# Design review: a minibinder for a bacterial DUF4440 domain-containing protein

Target, a DUF4440 domain-containing protein from Bacteria: MTNEIENVRNVLCEWYVAMENHDTKKLAAALSDTFLLIEHDELLDGKYLIEMLSGEEDSTLVANLHDFHITVSGDTAWSTHRNSEVFTSPTKEPLALEFLETVVLIKKDGNWLMDRYHATRLSPAEI

Starting minibinder: MSILFRMYYGRSPISALKFLRNISDEELAKLSEREKINAVRSAAMEVALEKGMTPDEIEARYDAFRRAQRRYEDGEISFEELKGKFVQ

This is the structural model for those sequences.
């Protein structure tokens, strides 16, 4: 029970480490076949998301996920957490962004996979 | 997960802004509707970055672009009106 909460948290954090390292195979491996991402009014499937992330080799994202609220129920889990991101590129000002995010995960063959990712950007007044 | 901003922030080696500022009417007419809309969207982001807009301003601009895009697709405004609002 507590082990699975830690496992879920690690999947989420390690996915962002993979993103920082541009490890496309690890990024894709963490997503279920039915993965959907919702941010603002964008709805993306896993294939599209991975293709977009693969095109960002000149950029770096560093994320700090914190303030987790994780529930595990059998082979399903959900996490609500804060995410403080800094996105940098060689030619543009760093972009610092804050989010509240909810991720639904499913366990398949012993592995927790992200199935739904919903992110809401916070403005300075909401932080 | 900064997808909205990353879609626009570090994307293209070819400047949509320069493309749209220099394209002839004849060349423009050869583009699909999707290509035209995508070019204006990308160029609008380049303008926002040139002007040093904050994340809040960029988000509001994206929302305004999506509303204008719908009006363009519905025939309520011309392509030049869409482009003029965000590129010039």
């Amino acid at each position: 029970m507590t082990n699975e909460i830690e496992n879920v948290r690690n999947v989420l954090c390690e996915w962002y480490v993979a993103m920082e390292n541009h490890d496309t195979k690890k990024l894709a491996a963490a997503l279920s076949d039915t993965f959907l991402l919702i941010e603002h009014d964008e709805l993306l499937d896993g294939k599209y998301l991975i293709e977009m992330l693969s095109g960002e080799e000149d950029s770096t994202l560093v994320a700090n996920l914190h303030d987790f609220h994780i529930t595990v129920s059998g082979d399903t889990a959900w996490s609500t957490h804060r995410n403080s991101e800094v996105f940098t590129s060689p030619t543009k000002e760093p972009l610092a962004l804050e989010f509240l995010e909810t991720v639904v995960l499913i366990k398949k063959d012993g592995n927790w996979l992200m199935d739904r990712y919903h992110a809401t950007r916070l403005s300075p007044a909401e932080i | 997960m900064s997808i909205l901003f990353r879609m626009y922030y570090g994307r293209s080696p070819i400047s949509a802004l320069k493309f749209l500022r220099n394209i002839s009417d004849e060349e423009l007419a050869k583009l699909s509707e999707r290509e035209k809309i995508n070019a204006v969207r990308s160029a609008a982001m380049e303008v926002a970055l040139e002007k040093g807009m904050t994340p809040d301003e960029i988000e509001a601009r994206y929302d305004a672009f999506r509303r204008a895009q719908r009006r363009y697709e519905d025939g309520e405004i011309s392509f030049e009106e869409l482009k003029g609002k965000f590129v010039q």

All structures and outcomes here were computed rather than measured, so every statement about binding is a prediction from a modelled interface.

## 1. I3V, R6Q, P55L, E59L

With I3V, R6Q, P55L and E59L, predicted affinity decreased from that of the starting design, the first parent sequence. The mutant could not be placed reliably. In the parent's first helix, I3 had lain against target L37, L44, L49 and M52, and R6 had paired with target E56. In helix 5, P55 had touched target L95 and L97, and E59 had paired with target R121. Shortening I3 or removing those charges may have been costly.

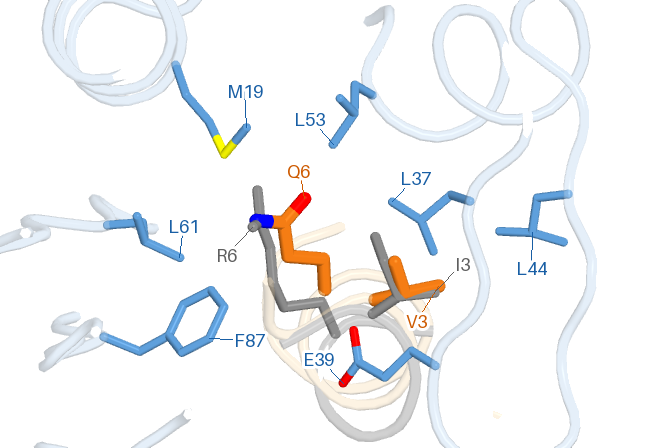
Binder I3V and R6Q near target L37, L44 and F87, with old side chains gray, new ones orange and target residues blue. Dashes in these pictures mark polar contacts in a single prediction; the text goes by what most predictions agree on, which may be fewer bonds.

## 2. M1F, L4M, D56F, E59R

The mutant carrying M1F, L4M, D56F and E59R ranked worse, and its position was uncertain. The parent's M1 had sat among target W15, Y16, M19 and Y117, and its L4 against target H40. Binder D56 and E59 had both formed salt bridges with target R121. Replacing them with a ring and a positive charge plausibly left that arginine in unfavorable surroundings.

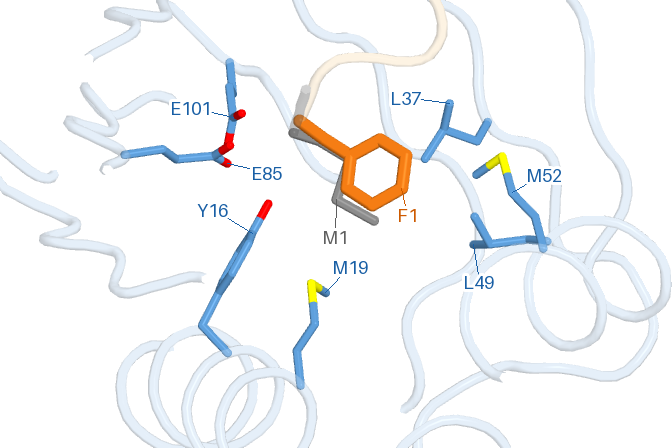
Binder M1F with target Y16, M19, L37, E85 and E101.

## 3. L4R, E59K

Together, L4R and E59K were predicted to diminish binding. No dependable bound arrangement emerged. Lysine at binder position 59 could have repelled target R121, the former salt-bridge partner, while L4R put a long, charged side chain where leucine had met target H40. Either could have been responsible.

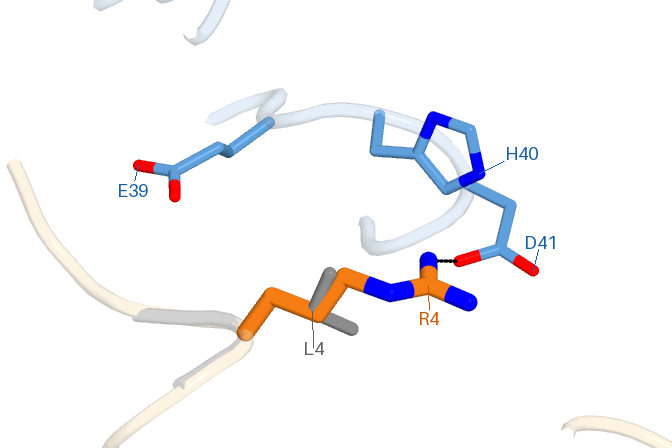
Binder L4R beside target E39, H40 and D41.

## 4. I3P, Y9H

The modelled interaction got weaker with I3P and Y9H, and the binding geometry was unresolved. Binder I3 had made a backbone hydrogen bond to target E39, and proline has no amide hydrogen to donate. Binder Y9 had rested against target F87, K92 and L95 and hydrogen-bonded to the E93 backbone, a span that histidine may have been too short to cover.

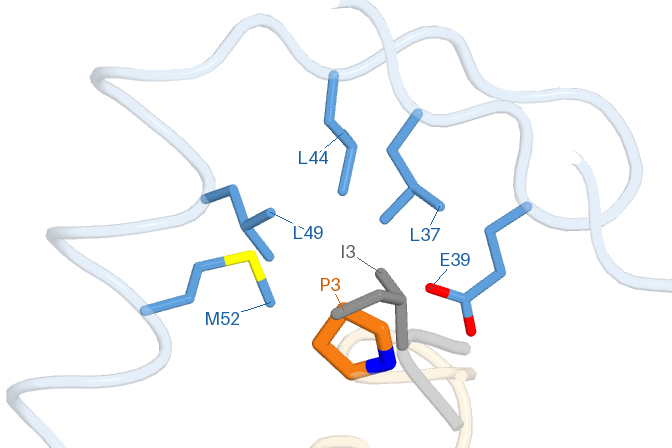
Binder I3P with target L37, E39, L44, L49 and M52.

## 5. R6A, N38L

Predicted affinity increased with R6A and N38L. Binder A6 gave up arginine's salt bridge to target E56 and only grazed target L53 and F87. In helix 4, N38 had made no lasting contact, whereas L38 lay against the ring of target Y48. Nearby, binder Y8 gained contact with target L95, while M1 lost target M19 and Y117.

The new hydrophobic contact may have helped, as may the smaller side chain at position 6, but their effects were not separated. This mutant became the parent sequence.

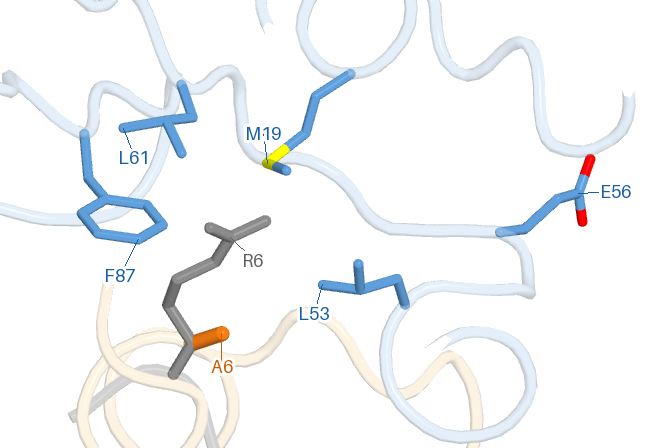
Binder R6A with target L53, E56, L61 and F87.

## 6. Y9F, E59Q

Replacements Y9F and E59Q ranked worse than the new parent. Binder F9 still touched target F87, S89, K92 and L95 but, lacking a hydroxyl, lost the hydrogen bond to the E93 backbone. Binder Q59 reached target R121 with a hydrogen bond in place of a salt bridge. The result suggested that the hydroxyl, the charge or both mattered.

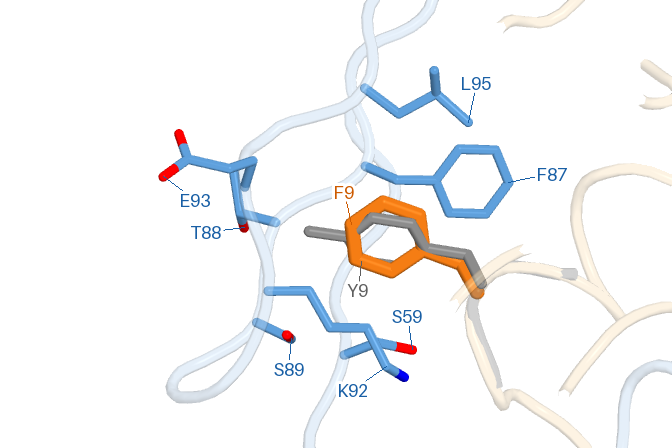
Binder Y9F with target F87, K92, E93 and L95.

## 7. S2K, Y9H

Combining S2K with Y9H weakened the modelled interaction. The binder shifted, and its H9 left the target's F87, K92 and L95 patch, making only a backbone hydrogen bond to target E56. Binder K2 stayed near target E39 but lost serine's contact with F99, and binder F5 came away from target L97 and R121. The first helix appeared to have lost much of its hydrophobic seating.

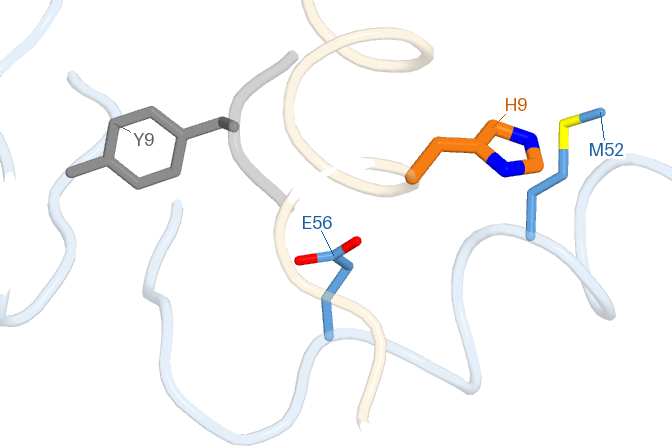
Binder Y9H near target M52 and E56, with the old binder laid onto the new pose.

## 8. M1I, D56N

With M1I and D56N, predicted affinity was essentially unchanged, and the parent sequence was kept. Binder I1 retained contact with target W15 and Y16, traded L49 for M19 and Y117, and preserved the backbone hydrogen bonds to Y16, E85 and E101. Binder N56 hydrogen-bonded to target R121 instead of forming a salt bridge. Both replacements seemed tolerable, although a gain could have masked a loss.

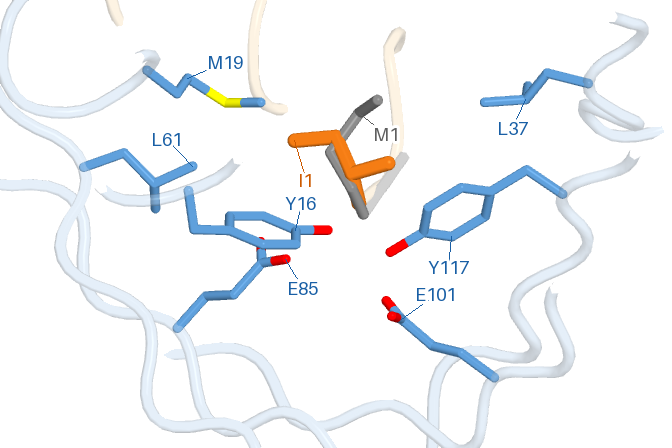
Binder M1I among target Y16, M19, E85, E101 and Y117.

## 9. M1E, F5I, A6L, R41H

The mutant with M1E, F5I, A6L and R41H ranked far worse and had no trustworthy placement. M1E brought a negative charge to a hydrophobic pocket bordered by target E85 and E101, a likely mismatch. F5I removed the ring that had met target L97 and R121, and A6L added bulk near target L53 and F87. R41H removed the arginine that had engaged target E42 and Y48.

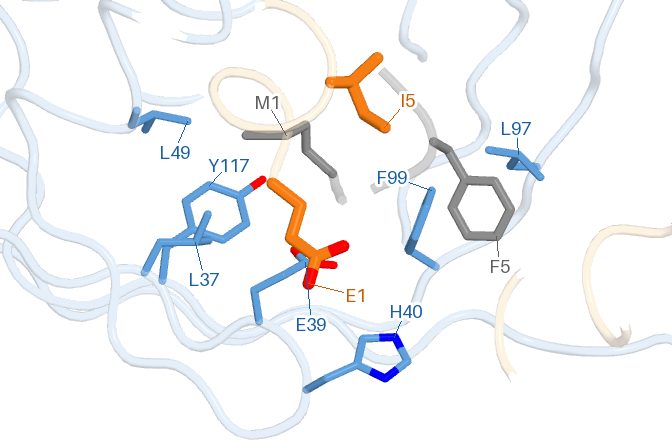
Binder M1E and F5I near target L37, L97, F99 and Y117, with the mutant laid onto the earlier design's pose.

## 10. L4F, S12K

Predicted affinity fell sharply with L4F and S12K. The model could not settle on a complex. In the parent, L4 had touched target H40, and S12, in helix 2, had only brushed target E56. A ring at position 4 might have crowded the H40 loop, but these modest contacts did not explain so large a drop.

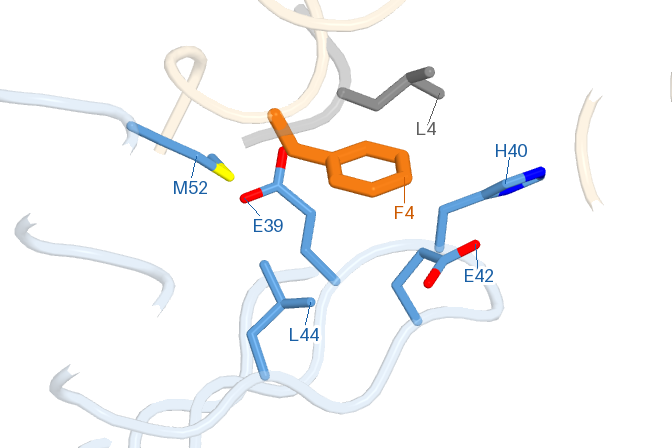
Binder L4F with target E39, H40, E42 and L44.

## 11. Y9L, S12K

Y9L with S12K was predicted to diminish binding greatly. The bound orientation was again uncertain. Leucine lacked both the ring that binder Y9 had set against target F87 and L95 and the hydroxyl that had reached the E93 backbone. S12K, shared with the previous mutant, was also suspect, even though lysine near target E56 looked complementary in charge.

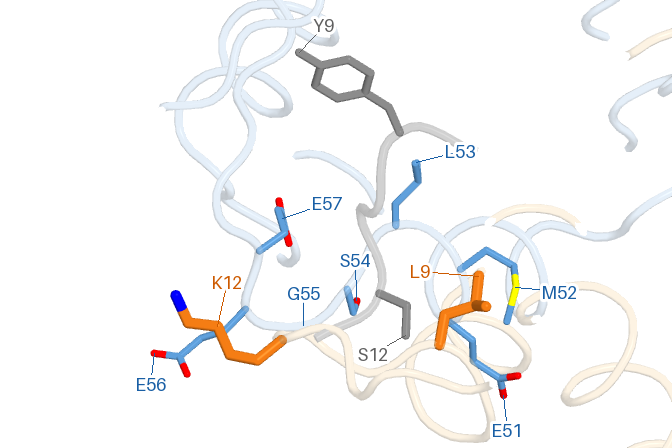
Binder Y9L and S12K with target residues E51 to E57, the mutant laid onto the earlier design's pose.

## 12. L38F, D56N, E59P, R70G

The modelled interaction became much weaker with L38F, D56N, E59P and R70G, leaving no credible binding mode. The mutant lacked both acids that had paired with target R121 and the arginine that had paired with target D41, and it had a larger side chain facing target Y48. Proline and glycine may also have destabilized helix 5. D56N had been tolerated alongside M1I, so it was unlikely to be the sole cause.

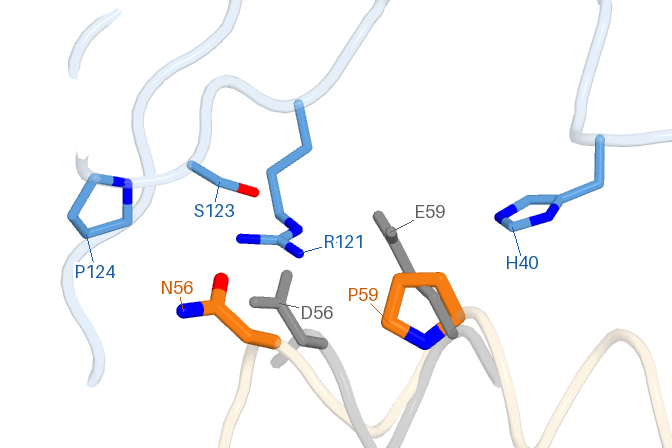
Binder E59P and D56N near target H40 and R121, with the mutant laid onto the earlier design's pose.

## 13. S15E, S42R

S15E and S42R were predicted to boost binding. Neither binder serine had held a steady contact with the target. E15 made none either, but R42 reached from helix 4 to form a salt bridge with target E57. Binder E46 also gained a salt bridge with target K92, while Y9 lost contact with target T88.

The added charge pairs offered a plausible explanation, though an indirect effect of E15 could not be excluded. Both replacements were carried into the parent sequence.

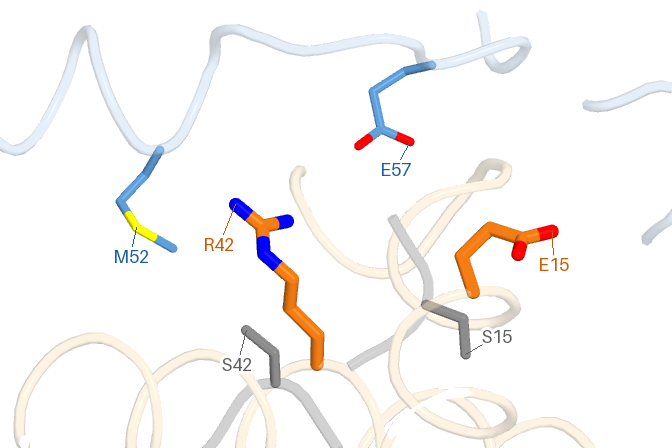
Binder S42R and S15E with target M52 and E57.

## 14. D56Y, E59P

Against this parent, D56Y with E59P ranked far worse. Binder Y56 reached target A125 and E126, hydrogen-bonding to the A125 backbone, and binder P59 still touched target R121. However, neither could form a salt bridge with R121, and binder P55 lost contact with it and with target L97. The new contacts apparently could not offset the missing charges, possible helix strain from proline, or both.

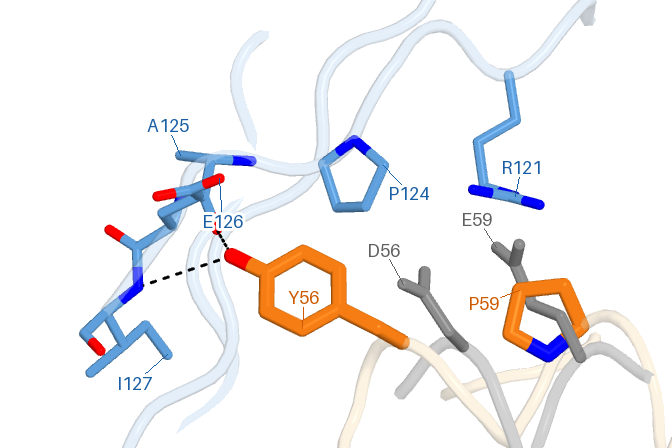
Binder D56Y and E59P with target R121, A125 and E126, the old binder laid onto the new pose.

## 15. S2N, G10W, L49W, R66N

A large decrease in predicted affinity followed S2N, G10W, L49W and R66N. No convincing complex was obtained. The parent's S2 had fitted between target E39 and F99. Its G10, in a loop, had made a backbone hydrogen bond to target K92, which binder L49 also touched, so the tryptophans may have crowded that lysine. R66N removed the charge that had paired with target D41 and E42.

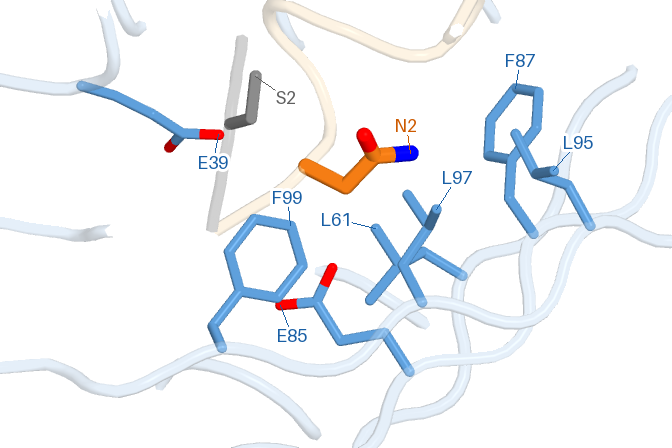
Binder S2N with target E39, E85, F87 and F99.

## 16. L4I, R41T, L49F, D63Y

The mutant with L4I, R41T, L49F and D63Y ranked better. In helix 5, binder D63 had hardly reached target H40, whereas Y63 lay against it and hydrogen-bonded to target E39. Binder F49 kept leucine's contact with target K92. Binder I4 only skimmed target E39, losing a backbone hydrogen bond. Binder T41 gave up arginine's interactions with target E42 and Y48, while binder R70 gained a salt bridge to E42.

Y63 was the most evident gain, swapping an acid beside an acidic loop for a hydrogen-bonding ring, but it was not tested alone. All four replacements were kept.

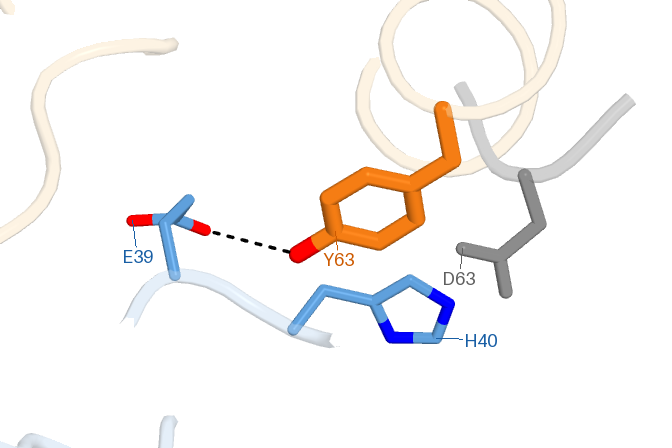
Binder D63Y with target E39 and H40.

## The resulting design

Mutant 16 was the best overall, ranking far better than the starting design, with a confidently predicted interface. It carried L4I, R6A, S15E, N38L, R41T, S42R, L49F and D63Y.

Final sequence: MSIIFAMYYGRSPIEALKFLRNISDEELAKLSEREKILAVTRAAMEVAFEKGMTPDEIEARYYAFRRAQRRYEDGEISFEELKGKFVQ

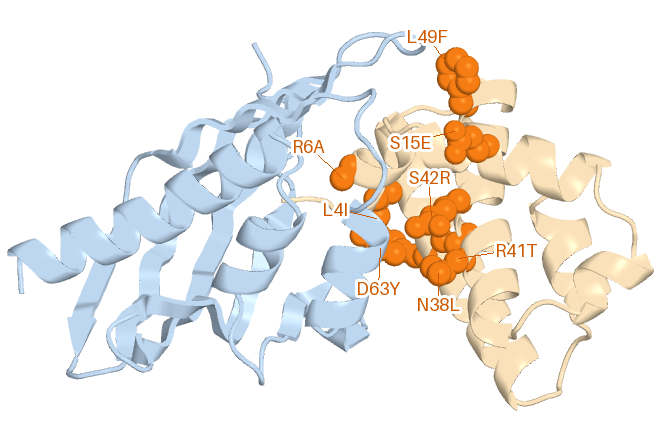
The whole final complex, with the target pale blue, the binder pale orange and side chains that differ from the start as orange spheres.

## What the predictions favored

Every mutant combined replacements, so these preferences remained inferences.

At the binder's N-terminus, the predictions favored methionine or isoleucine at position 1, against target W15, Y16 and Y117, with backbone hydrogen bonds to target E85 and E101. The best design kept S2 and I3, with alanine at position 6 and F5 and Y9 covering target F87 and L95. Tyrosine's ring and hydroxyl both appeared useful, since every mutant that replaced Y9 ranked worse.

In helix 4, the predictions favored leucine at position 38 near target Y48 and M52, and arginine at 42, which finally hydrogen-bonded to the target E51 backbone. Binder E46 and F49 engaged target K92. In helix 5, they favored acids facing target R121, especially E59, which was never replaced without a predicted loss, whereas asparagine seemed acceptable at 56. Binder Y63, R66 and R70 complemented the target's largely acidic stretch from E39 to E42.

The predictions argued against a charge at binder position 1, lysine at 12, proline within the contacting helices, tryptophans crowding target K92, and positive charges or the loss of both acids opposite target R121.